Designing a minibinder against a Nitrososphaeria peptidase

How does a small helical protein grip a surface where acids, bases and exposed aromatic rings lie side by side? That is the problem posed by this site on a peptidase from Nitrososphaeria. Covering a ring shields it from water, which is usually favorable, but covering a charged or polar group has a cost unless the binder supplies a partner for it. All the structures and outcomes here are computed predictions, and none has been measured in the laboratory.

The target sequence is: MYTIGNQDYWITVGSMNEPVYVDDKSGAETFIRMADPANPLDRNANGTKMIDGLEKTLKFEISAGDKKKILEIEPAFNDPGHYEAVFYPTIETTYNYRLFGTINNVSLSLDFQCSTAEGEGNQDNSTKQISEGVTQKAQRGAFGCITARTDASFPEPYLSNNEIVKMINQTGNSSSN

The starting binder, 72 residues long, is: GFEELEKEMRKEYEEFVKEYGVSPKLLKIFDKEFEKFLKVMKKMSPKFSDAKIREEFPKLLRKLKYEVYYNQ

Computed backbone of the complex, before any changes:
Amino acid sequence: MYTIGNQDYWITVGSMNEPVYVDDKSGAETFIRMADPANPLDRNANGTKMIDGLEKTLKFEISAGDKKKILEIEPAFNDPGHYEAVFYPTIETTYNYRLFGTINNVSLSLDFQCSTAEGEGNQDNSTKQISEGVTQKAQRGAFGCITARTDASFPEPYLSNNEIVKMINQTGNSSSN
Amino acid sequence: GFEELEKEMRKEYEEFVKEYGVSPKLLKIFDKEFEKFLKVMKKMSPKFSDAKIREEFPKLLRKLKYEVYYNQ
Repeated sequence: MYTIGNQDYWITVGSMNEPVYVDDKSGAETFIRMADPANPLDRNANGTKMIDGLEKTLKFEISAGDKKKILEIEPAFNDPGHYEAVFYPTIETTYNYRLFGTINNVSLSLDFQCSTAEGEGNQDNSTKQISEGVTQKAQRGAFGCITARTDASFPEPYLSNNEIVKMINQTGNSSSN
Repeated sequence: GFEELEKEMRKEYEEFVKEYGVSPKLLKIFDKEFEKFLKVMKKMSPKFSDAKIREEFPKLLRKLKYEVYYNQ
């Protein structure tokens, strides 16, 4: 839960498909709702409000290693407060989804990293100021990191596109000898 | 038709609720969301293929799964 300006928000970030395998369609997704001021700790209280229109002011920046890419978010069909940014992960590594832009005219930049720990969300109940006008009260949520296909491949091991490119480059270097 | 797809989704939804041990309070919220989803999909069934409806249903279950994790 985050206090943004003078209001509390529940923000969830995750991956659209889990388990997420290399070269498969995936996406960064977020669910954003304004907490009920009368009962802010009950994320399902009657005064909770799903926030529409945030695709106009928020984006995702996805990153893996030293590579970054900005993605536009799209509202999910008939699901207020739900936004999706489709992409195809090409390497088995740790991914970070940065949700950034404005909510209620307050600038924010929130980082959510994938985890390899089974079912463990990063739970951080400490109160800390993230930036001007943005205070974290609780961070919750977990999404799995990108998985190689080797354990699910049969009869032959599946090579990712990146692994095939590496093999081609090594063969090309050897052929020049 | 849609009636057969609805029966299939109800079975999957019931299995999901049992698997996660959903509390009575949370179950009321989930039942409302599920019935709303079915009503919308029934309205859209002349325009949506069965494959499109099958694509949308896991999105609902993922949303509900996040609610279970937040209420642990």

The binder meets the target mainly through its second and third helices. Helix 2 lies against loops carrying the target's D42, N44 and F77, while helix 3 crosses strands carrying its T12, E29, F31, R33 and E84. Each trial makes one or more substitutions in the working design, meaning the best binder so far, and is compared with it.

What happens with R62Q, which puts a neutral amide in place of an arginine on helix 3? The modelled interface deteriorates sharply. R62 lies against the target's M16 and forms a salt bridge with its E29. Glutamine is shorter and cannot supply that charge, which may be why the variant has no reliable placement on the target.

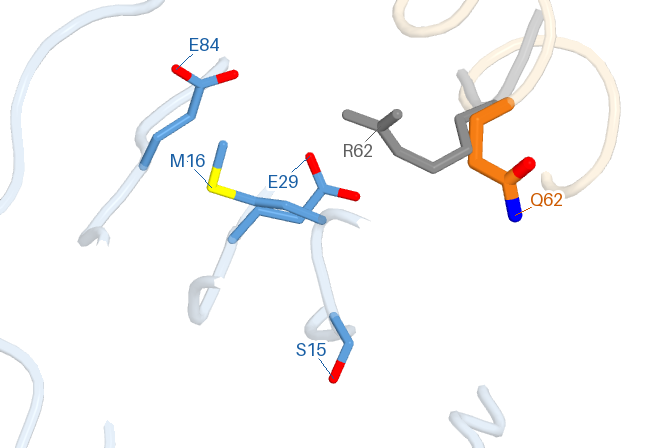
R62Q laid onto the earlier pose, with the old side chain gray, the new one orange, and target residues S15, M16, E29 and E84 blue. Here and below, any dashes link polar atoms that lie close in one sampled model; the text follows the consensus of the predictions, so the two can differ.

How does I29D, on helix 2, fare? By the model, it is far less likely to bind. I29 rests against the target's N44, and with aspartate there is no dependable bound structure. A plausible reason is that a carboxylate loses water here without gaining a positive partner.

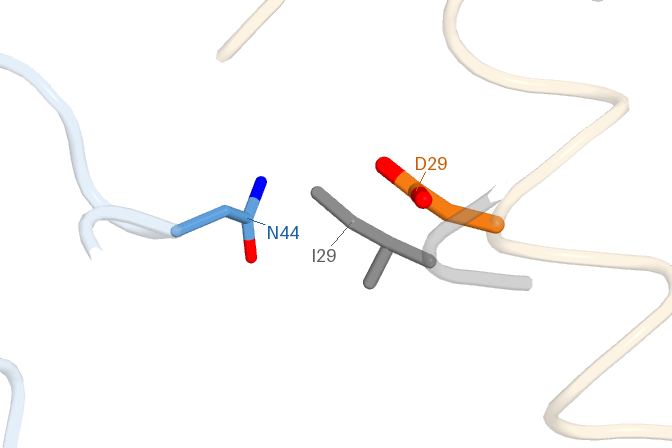
I29D beside the target's N44.

What about K25T/K59E, which replaces a lysine on each contacting helix? Predicted binding is much weaker. The binder's K25 pairs with the target's D42, and its K59 with the target's E84. Threonine removes one attraction and glutamate probably turns the other into repulsion, but the complex is too uncertain to inspect and the effects cannot be separated.

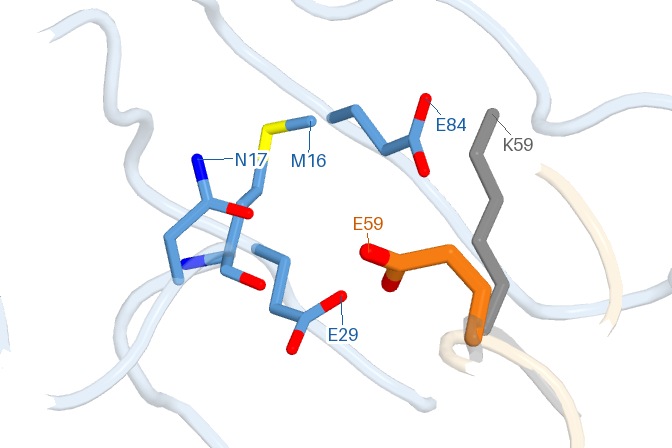
K59E overlaid on the earlier pose, near target residues M16, N17, E29 and E84.

Does an aromatic ring suit position 62, as in R62F? This variant is far less likely to bind, by the model, and finds no clear position. Phenylalanine could in principle cover the target's M16 as arginine does, but it offers neither a charge nor a hydrogen bond to E29 nearby.

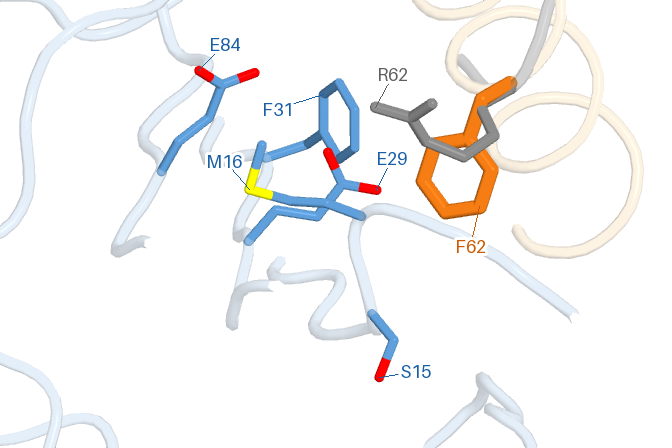
R62F superimposed on the earlier pose, among target residues S15, M16, E29, F31 and E84.

What does I29Q do? The modelled interface deteriorates. Glutamine trades the isoleucine's packing against the target's N44 for a hydrogen bond to it, while elsewhere the binder's Y70 loses its hydrogen bond to the target's T12. A new hydrogen bond need not be a net gain, since both partners could otherwise bond to water.

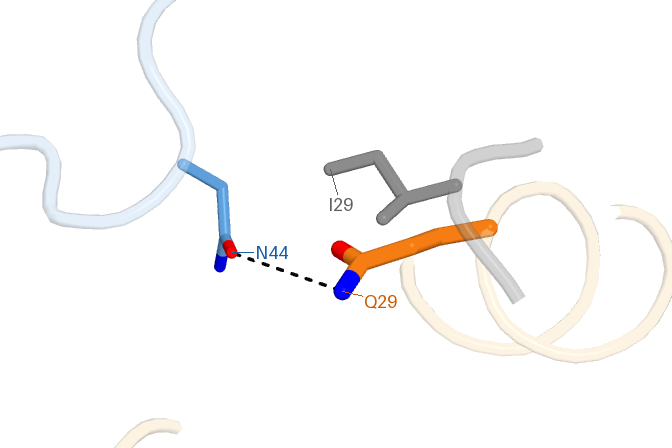
I29Q next to the target's N44.

And K25L, which puts a hydrophobic side chain on helix 2? It is predicted to bind more weakly. The lysine's salt bridge to the target's D42 disappears, and leucine makes no lasting contact in its place. The binder's K65 picks up a salt bridge to the target's E18, apparently without covering the loss.

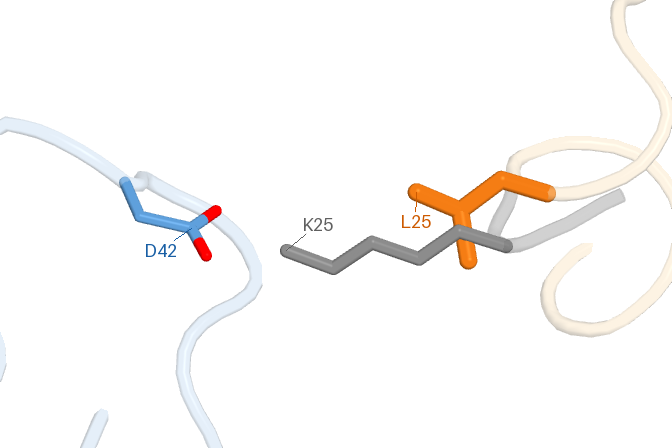
K25L with the target's D42.

What comes of exchanging one nonpolar side chain for another, in M44L? The model makes binding less likely. M44, on helix 2, is among the binder residues surrounding the target's F77. Branched leucine may fit that ring less well than flexible methionine, though there is no trustworthy structure to confirm it.

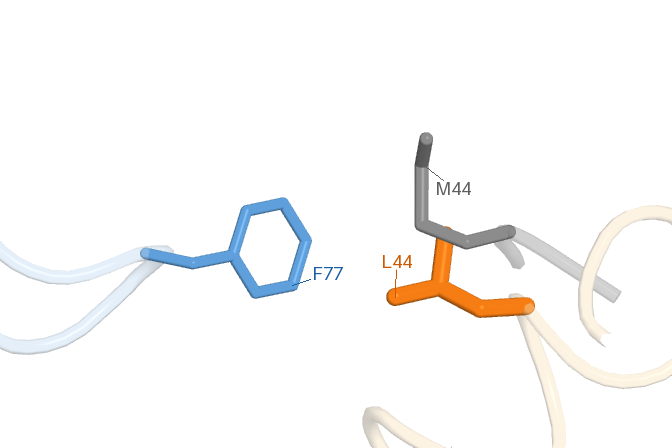
M44L beside the target's F77.

How does the site respond to E67R, on helix 3? The modelled interface deteriorates greatly, leaving no settled arrangement. E67 forms salt bridges with the target's R33 and R43 and a hydrogen bond with its N44. An arginine would bring positive charge into an already positive patch, so repulsion is a likely cause.

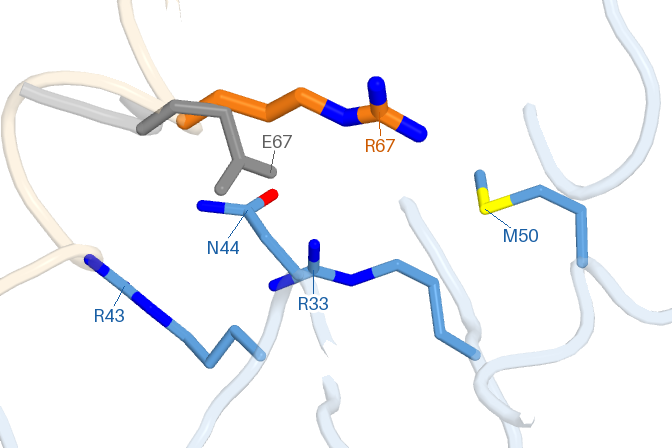
E67R among target residues R33, R43, N44 and M50.

What follows from I29T/N71H? The pair is predicted to bind more weakly, and its position on the target is uncertain. Threonine offers the target's N44 less nonpolar surface than isoleucine does. N71, at the end of helix 3, only grazes that same residue, but histidine could still share in the loss.

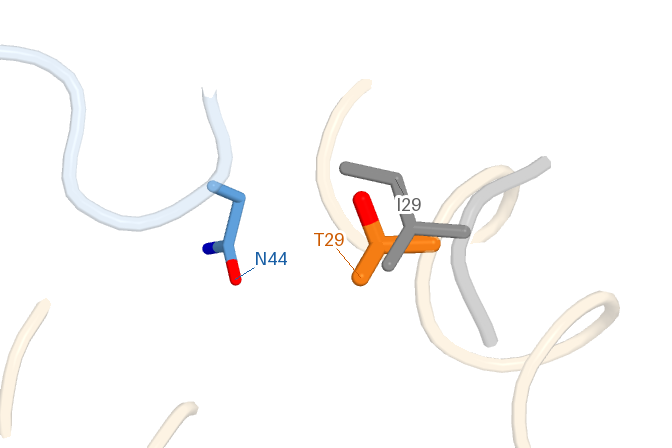
I29T near the target's N44.

What if helix 3 carries E56D/R62E? Binding becomes far less likely, by the model, and no convincing complex emerges. Aspartate shortens a side chain that rests on the target's F77, while glutamate at 62 would face the target's E29 with a like charge. That repulsion is a reasonable suspect, although this trial does not isolate it.

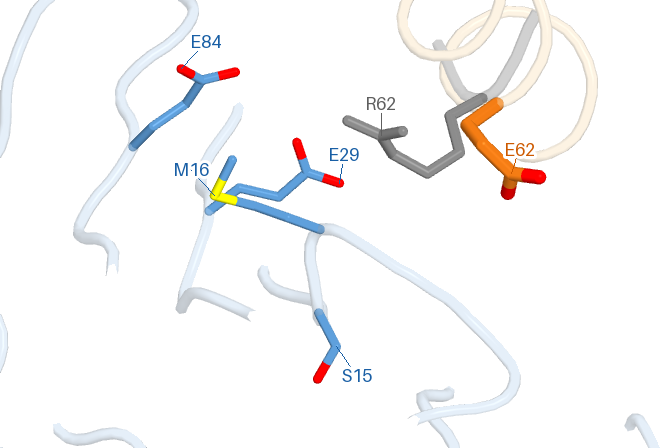
R62E laid onto the earlier pose, near target residues S15, M16, E29 and E84.

How do the aromatic side chains of M44Y/K63W perform? Predicted binding is far weaker. M44 touches the target's F77, while K63, on helix 3, lies along the target's F31 and pairs with its D79. The variant gives up that charge and may crowd either site, but it cannot be placed well enough to tell.

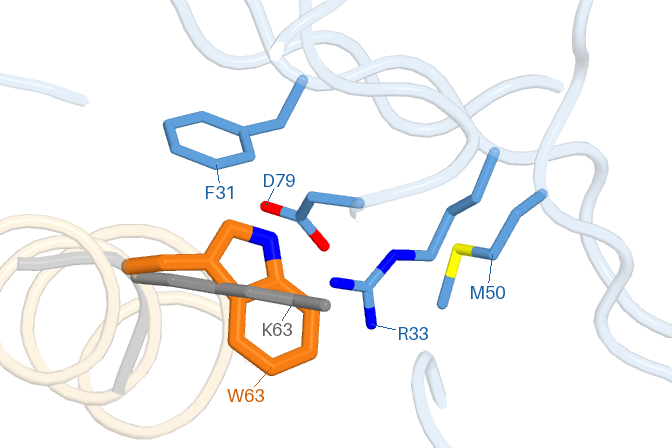
K63W overlaid on the earlier pose, with target residues F31, R33, M50 and D79.

What is the effect of I29T/M41R, both on helix 2? The modelled interface deteriorates severely, with no reliable fit. I29 and M41 supply nonpolar contact to the target's N44 and F77, respectively. Both replacements are more polar, and although arginine can stack on aromatic rings, nothing here shows it doing so.

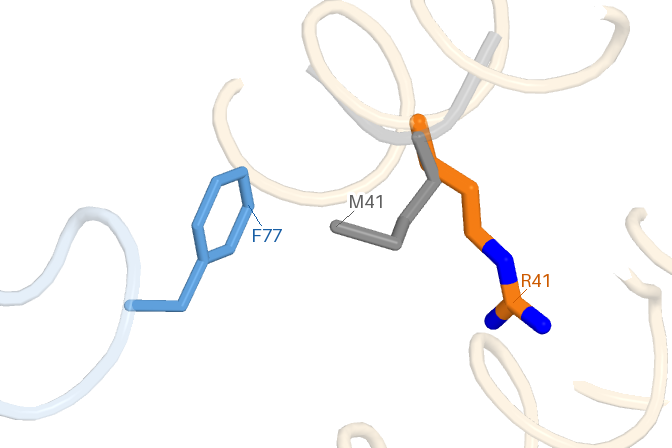
M41R superimposed on the earlier pose, beside the target's F77.

Where does K25E/E67Q lead? It is far less likely to bind, by the model, which cannot position it with any certainty. The binder's K25 becomes an acid facing the target's D42, and its E67 loses the charge that pairs with the target's R33 and R43. Either change could account for the result.

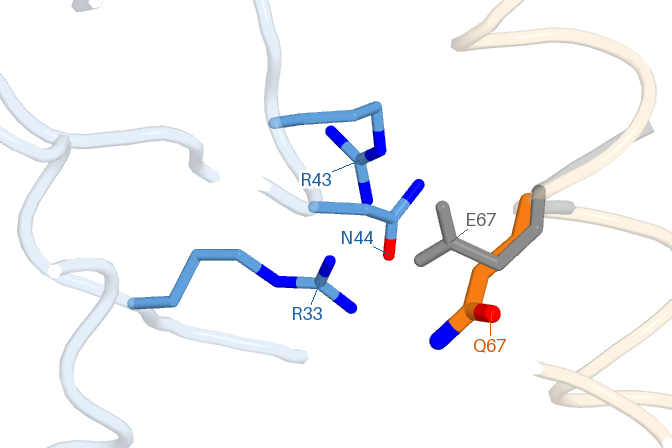
E67Q laid onto the earlier pose, with target residues R33, R43 and N44.

Can a small polar side chain serve at 67, as in E67T? Predicted binding is much weaker, again without a dependable structure. Threonine brings no repulsion toward the target's R33 and R43, so losing the glutamate's reach and charge appears costly in itself. The working design is still the starting sequence.

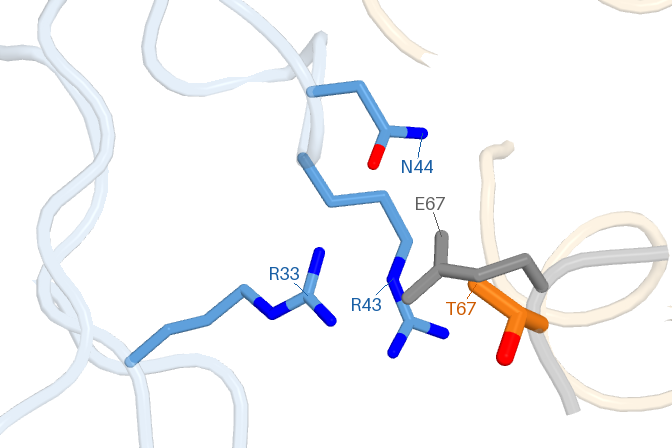
E67T facing target residues R33, R43 and N44.

What happens with R62Q/Y70Q, which places two glutamines on helix 3? The modelled interface improves, and this becomes the working design. Q62 gives up the arginine's contact with the target's M16 and its salt bridge to E29. Instead it hydrogen bonds to E29 and to the target backbone at S15 and E18, and lies against E18. Q70 loses the tyrosine's contacts with the target's W10 and T12, but stays against R43 and R140 and bonds to the R140 backbone.

Other binder residues gain contacts too: Y66 bonds to the target's S15 backbone, and N71 meets the target's R43 and bonds to its N44. Since R62Q alone is strongly disfavored, its effect depends on position 70. Perhaps removing the bulky ring lets the helix settle where Q62 can reach its partners. Y70Q is not tested alone, so whether Q62 helps or is merely tolerated remains open.

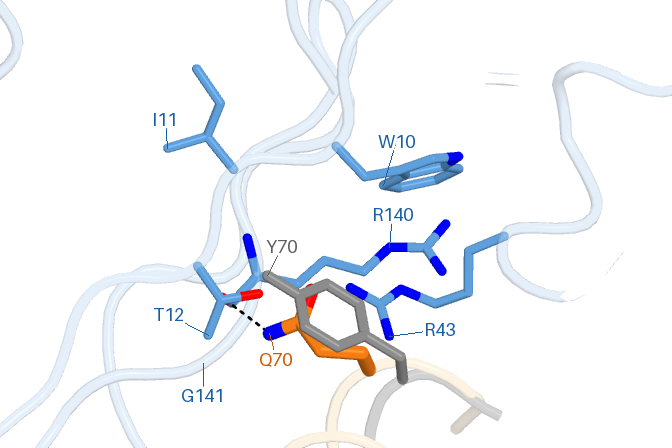
Y70Q among target residues W10, I11, T12, R43, R140 and G141.

What does P58R, earlier in helix 3, bring? It is predicted to bind more tightly and is carried forward. Proline makes no consistent contact with the target, whereas arginine hydrogen bonds to the target's N17. The binder's E56 and K59 also regain their packing against the target's F77 and E84. The benefit may come from the new bond, from freeing the backbone of proline's constraint, or from both.

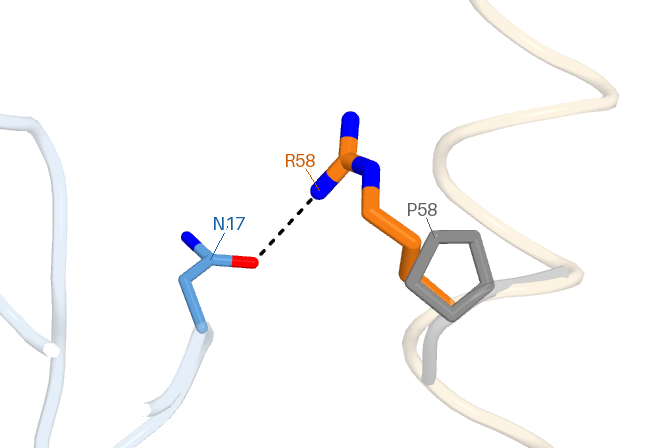
P58R beside the target's N17.

How does Y69R, near the other end of that helix, fare? It is more likely to bind, by the model, and joins the working design. Tyrosine rests on the target's G119, while arginine forms salt bridges with the target's E18 and E118 and lies along E118. A long, positive side chain seems to suit this acidic patch better than a ring.

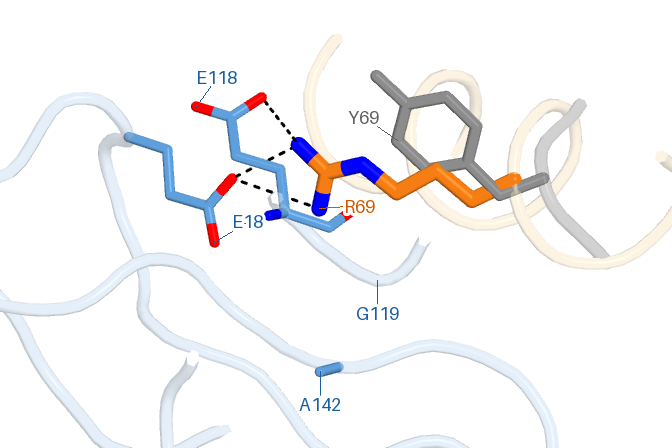
Y69R with target residues E18, E118, G119 and A142.

The best design overall carries P58R/R62Q/Y69R/Y70Q. It is predicted to bind much more tightly than the starting binder, and its interface is modelled with confidence.

Its sequence is: GFEELEKEMRKEYEEFVKEYGVSPKLLKIFDKEFEKFLKVMKKMSPKFSDAKIREEFRKLLQKLKYEVRQNQ

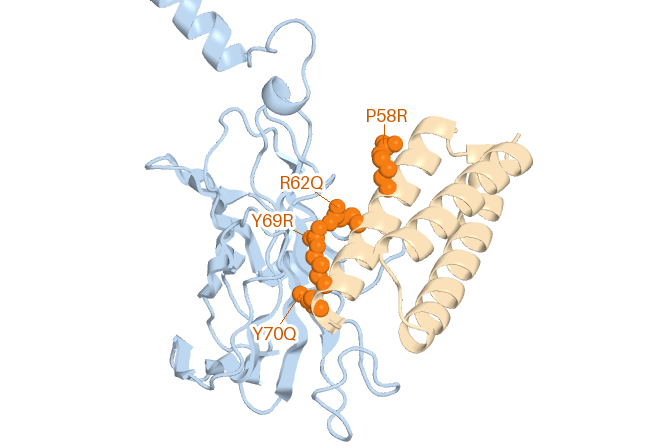
The whole final complex, with the target pale blue, the binder pale orange, and the side chains of P58R/R62Q/Y69R/Y70Q as orange spheres.

So what does this target want from a binder? The predictions favor charges matched patch by patch: glutamate at binder position 67 for the target's R33 and R43, arginine at 69 for its E18 and E118, and lysines at 25, 59 and 63 for its D42, E84 and D79. Single substitutions support the choices at 25, 67 and 69, while 59 and 63 are changed only alongside other positions.

They also favor nonpolar packing, with the binder's V40, M41, M44 and F48 around the target's F77, its I29 against the target's N44, and its Y66 across the target's T12 and F31. Of these, V40, F48 and Y66 are never varied. Glutamines at 62 and 70 are favored together, and arginine is preferred to proline at 58, although its bond to the target's N17 does not persist among the final contacts.

The predictions argue against facing a target charge with a like charge, removing the acid at 67, putting a polar side chain at 29, or exchanging M44 for leucine. They also disfavor replacing R62 while tyrosine remains at 70, so a substitution on this helix is best judged together with the other residues along it.